The target is a carrier domain-containing protein from Actinomycetes: MDAHLSPNDLAALISRCTGVTVTGEQVTDSDRTFDDLGVDSLGLMGVLAELQRNHGMSRDVDMQPDQSPLELLNLVSGRA

The starting binder is a nanobody of 121 residues: EVQLVESGGGLVKPGGSLRLSCAASGFTFSDYIMAWFRQAPGKEREFVSAIDPGGYTYYVDSVKGRFTISRDNAKNSLYLQMNSLRAEDTAVYYCAAIDDERIRISAIQYWGQGTLVTVSS

Folding the sequences together gives this model.
Amino acid sequence: MDAHLSPNDLAALISRCTGVTVTGEQVTDSDRTFDDLGVDSLGLMGVLAELQRNHGMSRDVDMQPDQSPLELLNLVSGRA
Amino acid sequence: EVQLVESGGGLVKPGGSLRLSCAASGFTFSDYIMAWFRQAPGKEREFVSAIDPGGYTYYVDSVKGRFTISRDNAKNSLYLQMNSLRAEDTAVYYCAAIDDERIRISAIQYWGQGTLVTVSS
């Protein structure tokens, strides 16, 4: 059973893992990438590891900094 | 004192393989995210791959499918198996240890001295 993850929940997780402040509004912006937010490859890895560990995300999910947090939110919501 | 010591670099032809090792001491290895970075001559140090305490692995696109990161917590060691090497993989490779509360490149405090990998005909 997947836990529903809101845009604000994902923003808080990103902010906590990386120390880069991210808001729920930024997560919902389909044109905003992790790069645009200042989340680097290592920070993104930290976010993915946390989602796999605590939010039921498949370890096969692949995400790169030129993709968007919204894409990630949709993958976790649809695939856990 | 934290120490990270890389080894296993060398000269190899394109298409070849190398296995890098990083011996760690001075911290609880099993609690840290461990990563490989590389720096080619005249370029900035760039992220290559990371592995978290639970075994989750992450790779940049340029090495995915060719490089495999692994760790042995009993031996306090980090590894990078590099296959199908290309000239563009030529760099000094660095081991890094990352605090899981500030997961970003600019926050990394602990680096090894590096091991040189040269891919050349």

Numbering runs sequentially along each chain and follows no antibody scheme. Every structure and binding outcome here is a computed prediction, and none is a measurement.

The site is mostly helical. Target Leu42, Met45, Leu48 and Ala49 form a hydrophobic patch, bordered by polar residues such as Glu50, Arg53, Arg59 and Gln64. In the starting model, the binder's CDR2 loop lies over target Met45, its CDR3 loop reaches target Cys17 and Leu42, and its framework Phe47 rests on target Ser41 and Leu42. Each candidate is made from the best design so far, called the reference, and compared with it. The starting binder is the first reference.

Candidate 1 carries Ala50Arg, Arg104Lys and Ile108Asn. Binder Ala50 sits against target Met45, binder Arg104 hydrogen-bonds to the backbone of target Thr18, and binder Ile108 touches target Leu42. When these mutations are introduced, the predicted complex is far weaker, and no reliable binding geometry emerges. Placing charged or polar groups against the hydrophobic patch is a plausible cause, though the three effects cannot be separated.

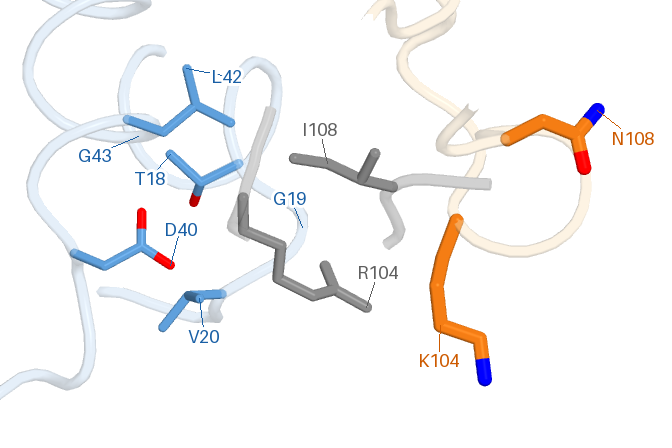
Arg104Lys and Ile108Asn near target Thr18 and Leu42, with old side chains in gray, new ones in orange and target residues in blue. The close-ups each come from a single predicted structure, whose polar contacts are dashed; only those that persist from model to model count as bonds in the text.

Candidate 2 combines Asp52Ser, Ile103Tyr and Ile105Met. In CDR2, Asp52 forms a salt bridge with target Arg53. Both CDR3 isoleucines lean on target Leu42, and their backbones bond to target Cys17 and Asp40, respectively. The modelled interface is likely far worse than that of the reference. The binder cannot be placed with confidence, so lost charge pairing and disturbed packing both remain possible reasons.

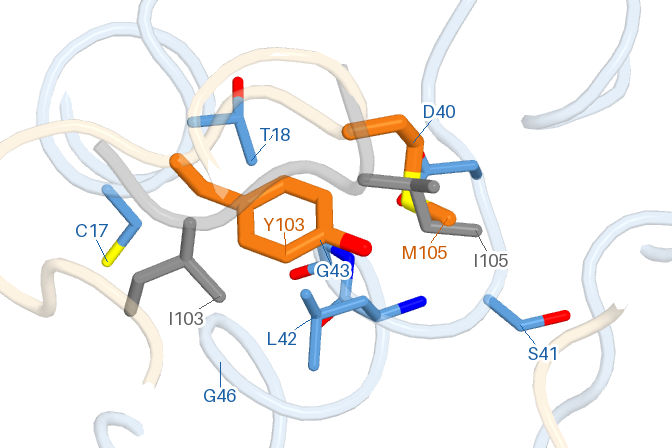
Ile105Met and Ile103Tyr with target Cys17, Asp40 and Leu42.

Candidate 3 has Ile51Met, Ile98Glu and Ile103Leu. In CDR2, Ile51 only grazes target Met45, while Ile98 and Ile103 of CDR3 both contact target Leu42. With these changes, predicted binding suffers greatly, and the new contacts are uncertain. Burying a glutamate beside a leucine would be costly, which makes Ile98Glu a reasonable suspect.

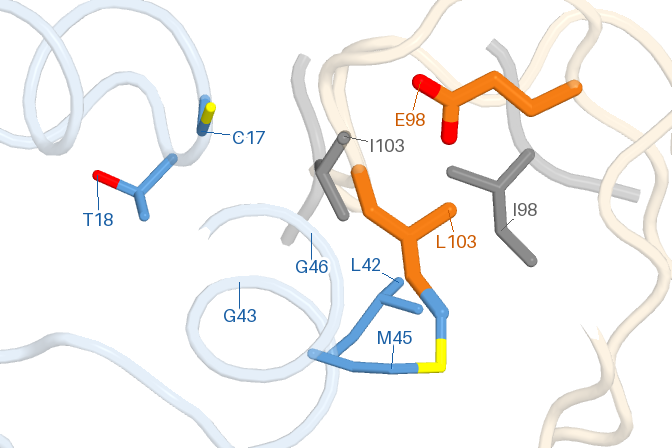
Ile103Leu and Ile98Glu with target Leu42, Met45 and Gly46.

Candidate 4 pairs Gly54Leu with Ile103Tyr. Gly54, in CDR2, has no lasting contact with the target, while binder Ile103 lies against target Leu42 and Gly46. This variant is predicted to bind better and becomes the reference, with both mutations carried forward.

Binder Tyr103 keeps the backbone bond to target Cys17, rests against target Cys17, Gly46 and Glu50, and hydrogen-bonds to that glutamate. A glycine in a helix leaves room for a ring, so tyrosine plausibly suits this spot. Binder Leu54 finds no steady partner, although an indirect contribution is possible. The binder also shifts, bringing its Phe37 onto target Leu42 and its Phe47 onto target Met45, while its Asp52 loses the salt bridge.

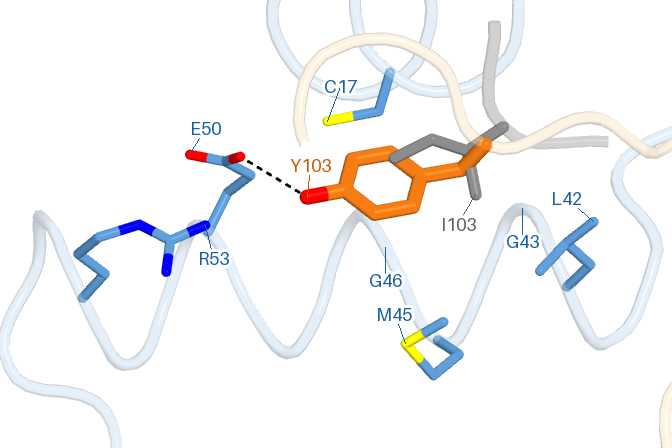
Ile103Tyr with target Cys17, Gly46 and Glu50.

Candidate 5 introduces Tyr56Ser and Ile98Leu. Tyr56 of CDR2 now lies against target Arg59, and binder Ile98 only brushes target Leu42 and Met45. In terms of binding, the pair presumably makes the binder far inferior to the reference. No dependable pose results. Serine offers little of a ring's packing surface, which may account for part of the loss.

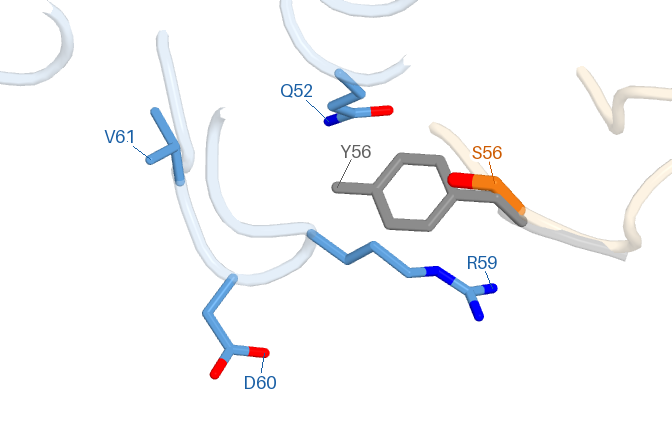
Tyr56Ser with target Gln52 and Arg59.

Candidate 6 makes the single mutation Tyr58Arg. This CDR2 tyrosine covers target Met45 and Ala49 and hydrogen-bonds to target Gln52. One would expect the variant to bind far more weakly than the reference. Its placement is unresolved, but here the loss belongs to one mutation. A flexible, charged side chain is probably a poor substitute for a ring on this hydrophobic surface.

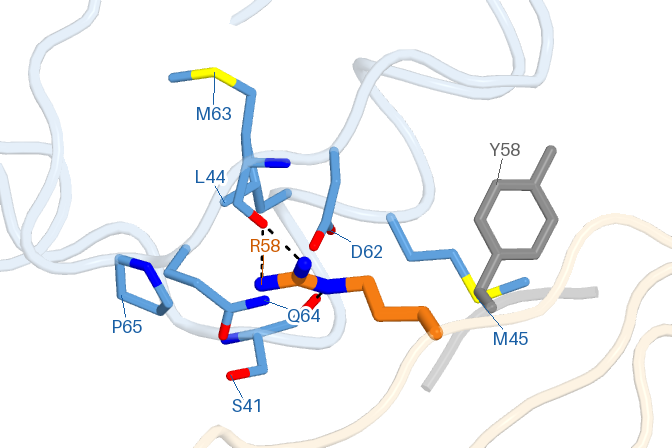
Tyr58Arg with target Met45, Met63 and Gln64.

Candidate 7 carries Ile33Phe and Tyr103His. Ile33, in CDR1, is at the edge of contact with target Met45, and binder Tyr103 spans target Cys17, Gly46 and Glu50. When both are introduced, the computed complex is weaker, with no well-defined arrangement. Histidine may fall short of the tyrosine's reach, or phenylalanine may crowd the interface.

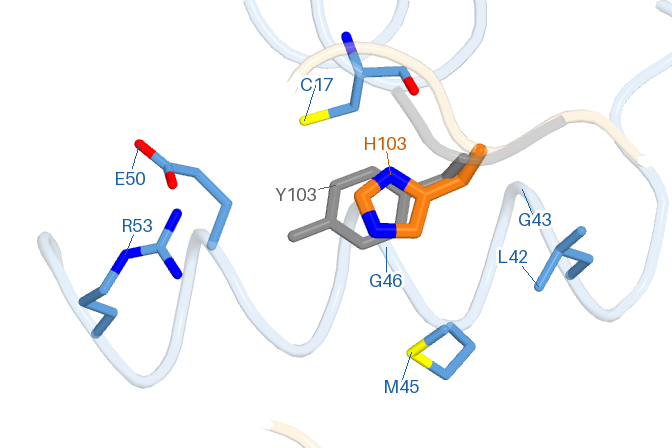
Tyr103His with target Cys17, Gly46 and Glu50.

Candidate 8 combines Tyr56Arg and Asp100Phe. Binder Tyr56 touches target Arg59, while Asp100 of CDR3 pairs with target Arg53 but also sits near the negative charge of target Glu50. The predicted interface is likely much worse than the reference's. There is no trustworthy structure to inspect, though the new arginine could repel target Arg59.

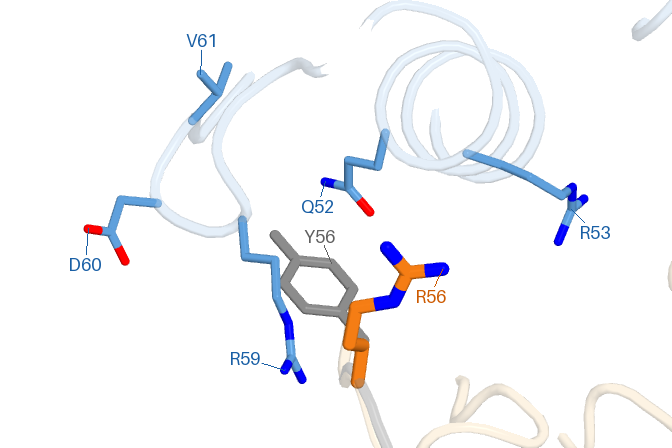
Tyr56Arg with target Gln52, Arg53 and Arg59.

Candidate 9 applies Tyr56Arg, Tyr58Arg and Tyr103Val. The three rings rest on target Arg59, Met45 and Gly46, respectively. On this combination, the prediction is that binding suffers severely. The model settles on no clear pose. The result is consistent with that of Tyr58Arg alone, so it says little about the other two mutations.

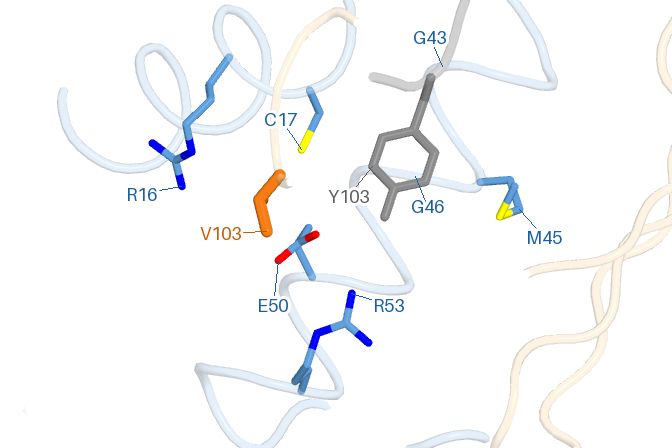
Tyr103Val with target Cys17, Gly46 and Glu50.

Candidate 10 has Tyr59Phe, Tyr103Phe and Ile108Val. Binder Tyr59 bonds through its backbone to target Gln64, binder Tyr103 hydrogen-bonds to target Glu50, and binder Ile108 skims target Leu42. This variant is modelled as binding far worse, with its contacts left undetermined. Losing the hydroxyl at binder position 103 is a plausible explanation, but the other changes may share the blame.

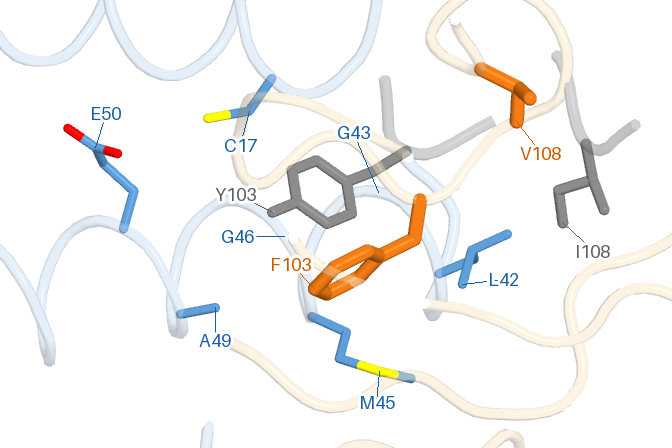
Tyr103Phe and Ile108Val with target Leu42, Gly46 and Glu50.

Candidate 11 tests Tyr56Asp alone, replacing the ring that lies against target Arg59. The mutation presumably makes the binder much inferior to the reference in predicted affinity, and no convincing pose appears. Although aspartate could in principle pair with the arginine, the position seems to need the tyrosine's broad surface more than a complementary charge.

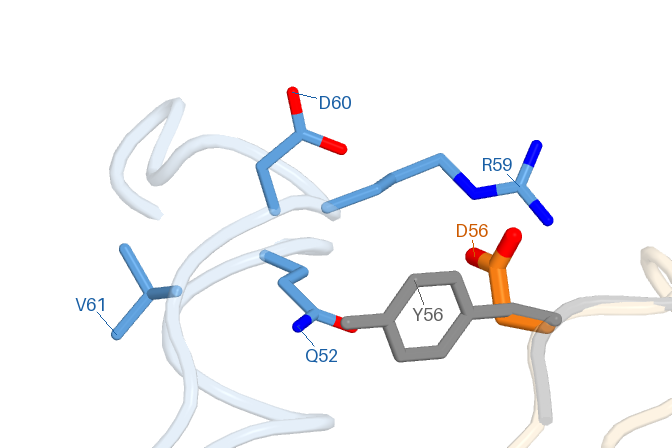
Tyr56Asp with target Gln52, Arg59 and Asp60.

Candidate 12 makes Ile105Phe in CDR3, where the isoleucine now has only slight contact with target Leu42. One would expect this variant to bind more weakly than the reference. The new ring merely grazes target Asp40 and Leu42. Binder Tyr56 moves from target Arg59 to Met45 and Ala49, while binder Phe37 and Phe47 lose target Leu42 and Met45, respectively. The added bulk appears to disturb framework packing while supplying little of its own.

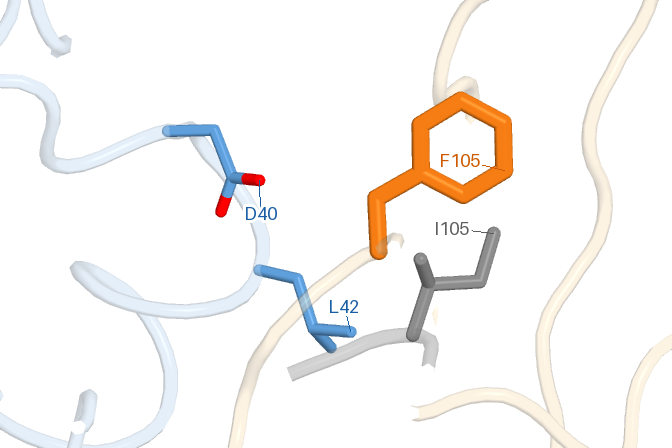
Ile105Phe with target Asp40 and Leu42.

Candidate 13 carries Tyr56Glu, Arg102Tyr and Tyr103Thr. Arg102 of CDR3 scarcely reaches target Cys17, while binder Tyr56 and Tyr103 engage target Arg59 and Glu50, respectively. When the three are introduced, the predicted complex is much weaker and has no reliable geometry. Removing two well-packed rings probably outweighs anything the new tyrosine offers.

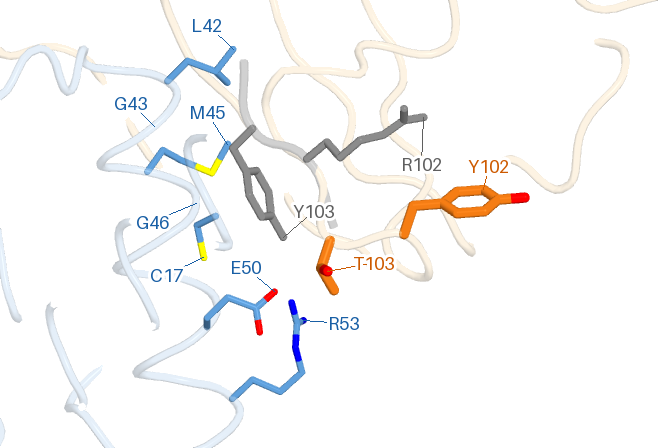
Tyr103Thr and Arg102Tyr with target Cys17, Gly46 and Glu50.

Candidate 14 combines Ala50Val, Gly55Tyr and Arg104Leu. Binder Ala50 contacts target Met45, binder Gly55 has no regular partner, and binder Arg104 lightly touches target Thr18, Gly19 and Leu42. The computed interface is likely far worse than that of the reference, and the pose is uncertain. Both candidates that enlarge binder Ala50 fare badly, suggesting limited room there, though neither isolates that change.

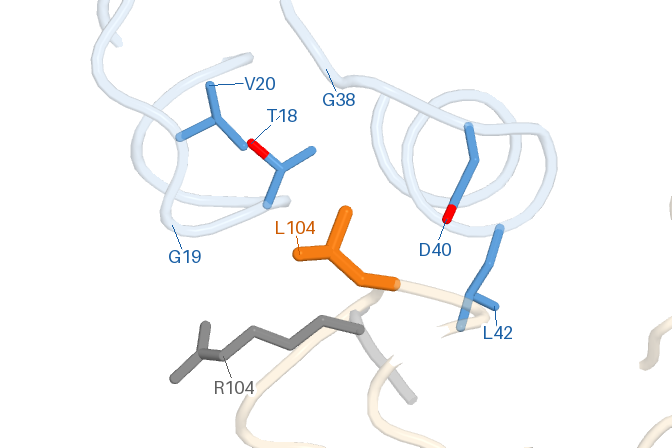
Arg104Leu with target Thr18, Gly19 and Leu42.

Candidate 15 pairs Tyr56Arg with Tyr58Arg, replacing the rings that meet target Arg59, Met45 and Ala49. Here predicted binding suffers heavily, and the binder has no assured position. Compared with candidate 9, this design retains Tyr103, which apparently cannot make up for two arginines in place of the CDR2 rings.

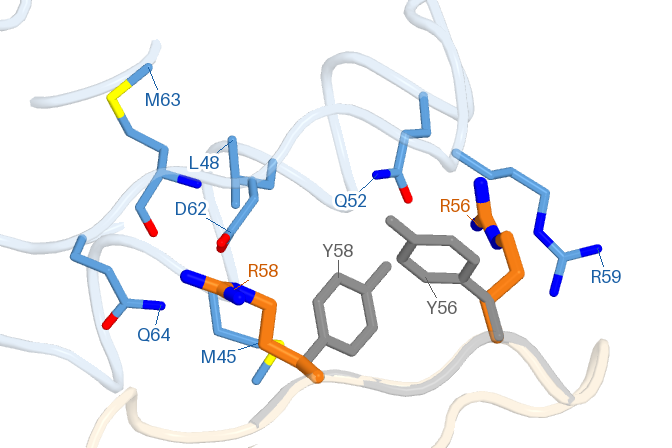
Tyr58Arg and Tyr56Arg with target Met45, Leu48 and Arg59.

Candidate 16 makes Asp100Trp. The binder's aspartate has a salt bridge to target Arg53 and a like-charged neighbour in target Glu50. This variant is predicted to bind better, so it becomes the reference and Trp100 is carried forward.

The tryptophan makes no persistent target contact, so its own packing does not explain the gain. Relief of repulsion from target Glu50 may help, as may a shift in pose. Binder Asp52 regains its salt bridge to target Arg53, binder Leu54 meets the same arginine, and binder Tyr56 moves from target Arg59 to Met45. The framework contacts gained in candidate 4 are lost.

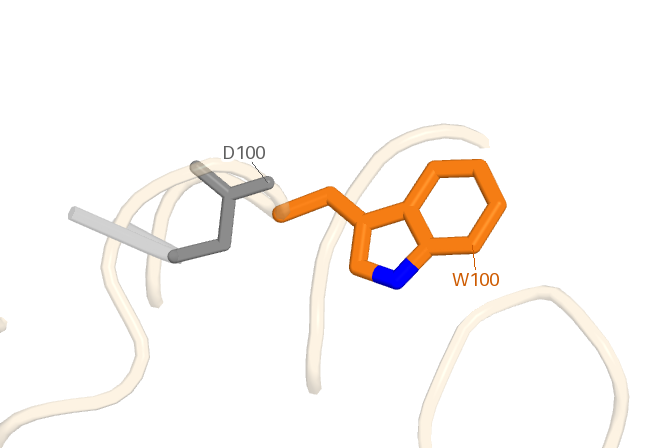
Asp100Trp, with no target residue near enough to be drawn.

Candidate 17 makes Leu54Gly, restoring the starting residue where the leucine now lies against target Arg53. In terms of modelled binding, this presumably makes the binder inferior to the reference. Glycine holds no steady contact, and although binder Arg104 gains packing against target Thr18, that does not compensate. In this pose, a side chain that reaches target Arg53 seems useful.

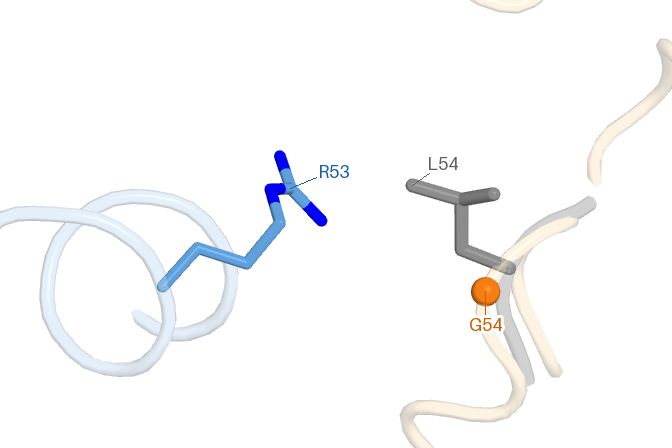
Leu54Gly with target Arg53.

Candidate 18 has Tyr56Leu, Tyr58Thr and Tyr103Met. In the current reference, all three tyrosines contact target Met45, with the CDR2 pair also covering target Leu48 and binder Tyr103 covering target Gly46. One would expect this variant to bind far more weakly. No secure pose is found. The result suggests that ring shape or hydrogen bonding matters beyond simple hydrophobicity, at one or more of these positions.

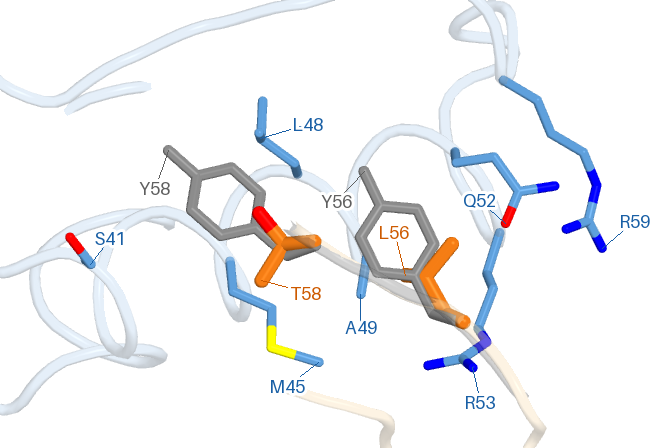
Tyr58Thr and Tyr56Leu with target Met45, Leu48 and Ala49.

Candidate 19 combines Asp52Thr, Leu54Glu and Ile98Val. Binder Asp52 touches target Met45 and pairs with target Arg53, binder Leu54 leans on that arginine, and binder Ile98 contacts target Leu42. When these are introduced, the predicted complex is far tighter, and all three are kept.

Binder Glu54 takes over the salt bridge to target Arg53 and adds a backbone hydrogen bond to target Arg59. Binder Thr52 only brushes target Ala49, and binder Val98 has no steady contact. Meanwhile, binder Ile33 and Phe47 settle onto target Met45 as binder Tyr56 leaves it, and binder Phe37 returns to target Leu42. Moving the negative charge from position 52 to 54 may let the binder keep the salt bridge and the framework packing together, but no single mutation can be given the credit.

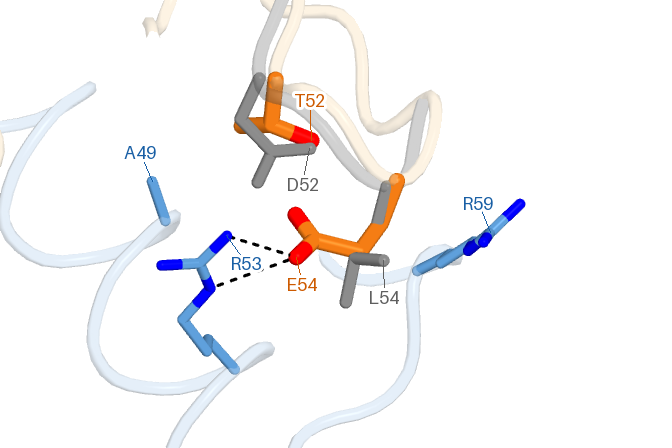
Asp52Thr and Leu54Glu with target Ala49, Arg53 and Arg59.

Candidate 19 is the best design overall: EVQLVESGGGLVKPGGSLRLSCAASGFTFSDYIMAWFRQAPGKEREFVSAITPEGYTYYVDSVKGRFTISRDNAKNSLYLQMNSLRAEDTAVYYCAAVDWERYRISAIQYWGQGTLVTVSS

It differs from the start by Asp52Thr, Gly54Glu, Ile98Val, Asp100Trp and Ile103Tyr. It is predicted to bind far better than the start, and its interface is modelled with confidence.

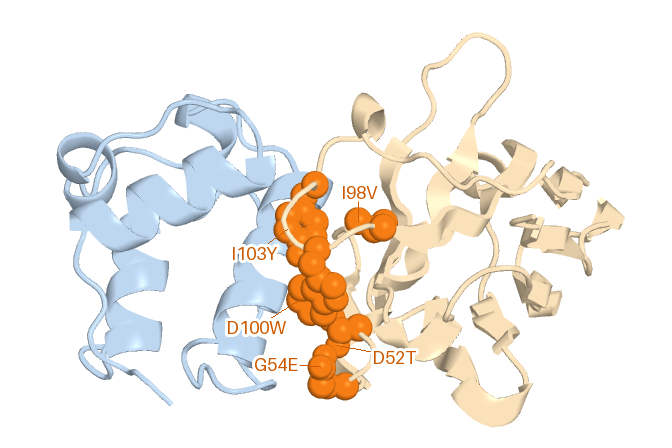
The whole final complex, with the target in pale blue, the binder in pale orange and side chains that differ from the start as orange spheres.

The predictions favor a binder that covers the target's hydrophobic patch with aromatic and other nonpolar side chains. Binder Phe37 and Phe47 cover target Leu42, while binder Ile33, Phe47, Ala50 and Tyr58 surround target Met45. Binder Tyr56 extends this cover to target Leu48, Ala49 and Gln52. Single mutations support tyrosine at binder positions 56 and 58. Tyrosine is also favored at 103, where it lies over target Gly46 and bonds to target Glu50, although that evidence comes only from combined mutations.

Around the patch, the favored design meets target charges with opposite ones: binder Glu54 with target Arg53, binder Glu101 with target Arg16, and binder Lys64 with target Asp62. The backbones of binder Tyr59 and Asp61 hold target Gln64. Tryptophan is preferred to aspartate at binder position 100, and in the final model it rests against target Ala49, Glu50 and Arg53.

The predictions argue against replacing binder Tyr56 or Tyr58 with charged residues, leaving position 54 without a side chain, or putting phenylalanine at 105. More tentatively, they discourage replacing binder Tyr103, enlarging binder Ala50, or facing target Leu42 with polar side chains at binder positions 98 and 108.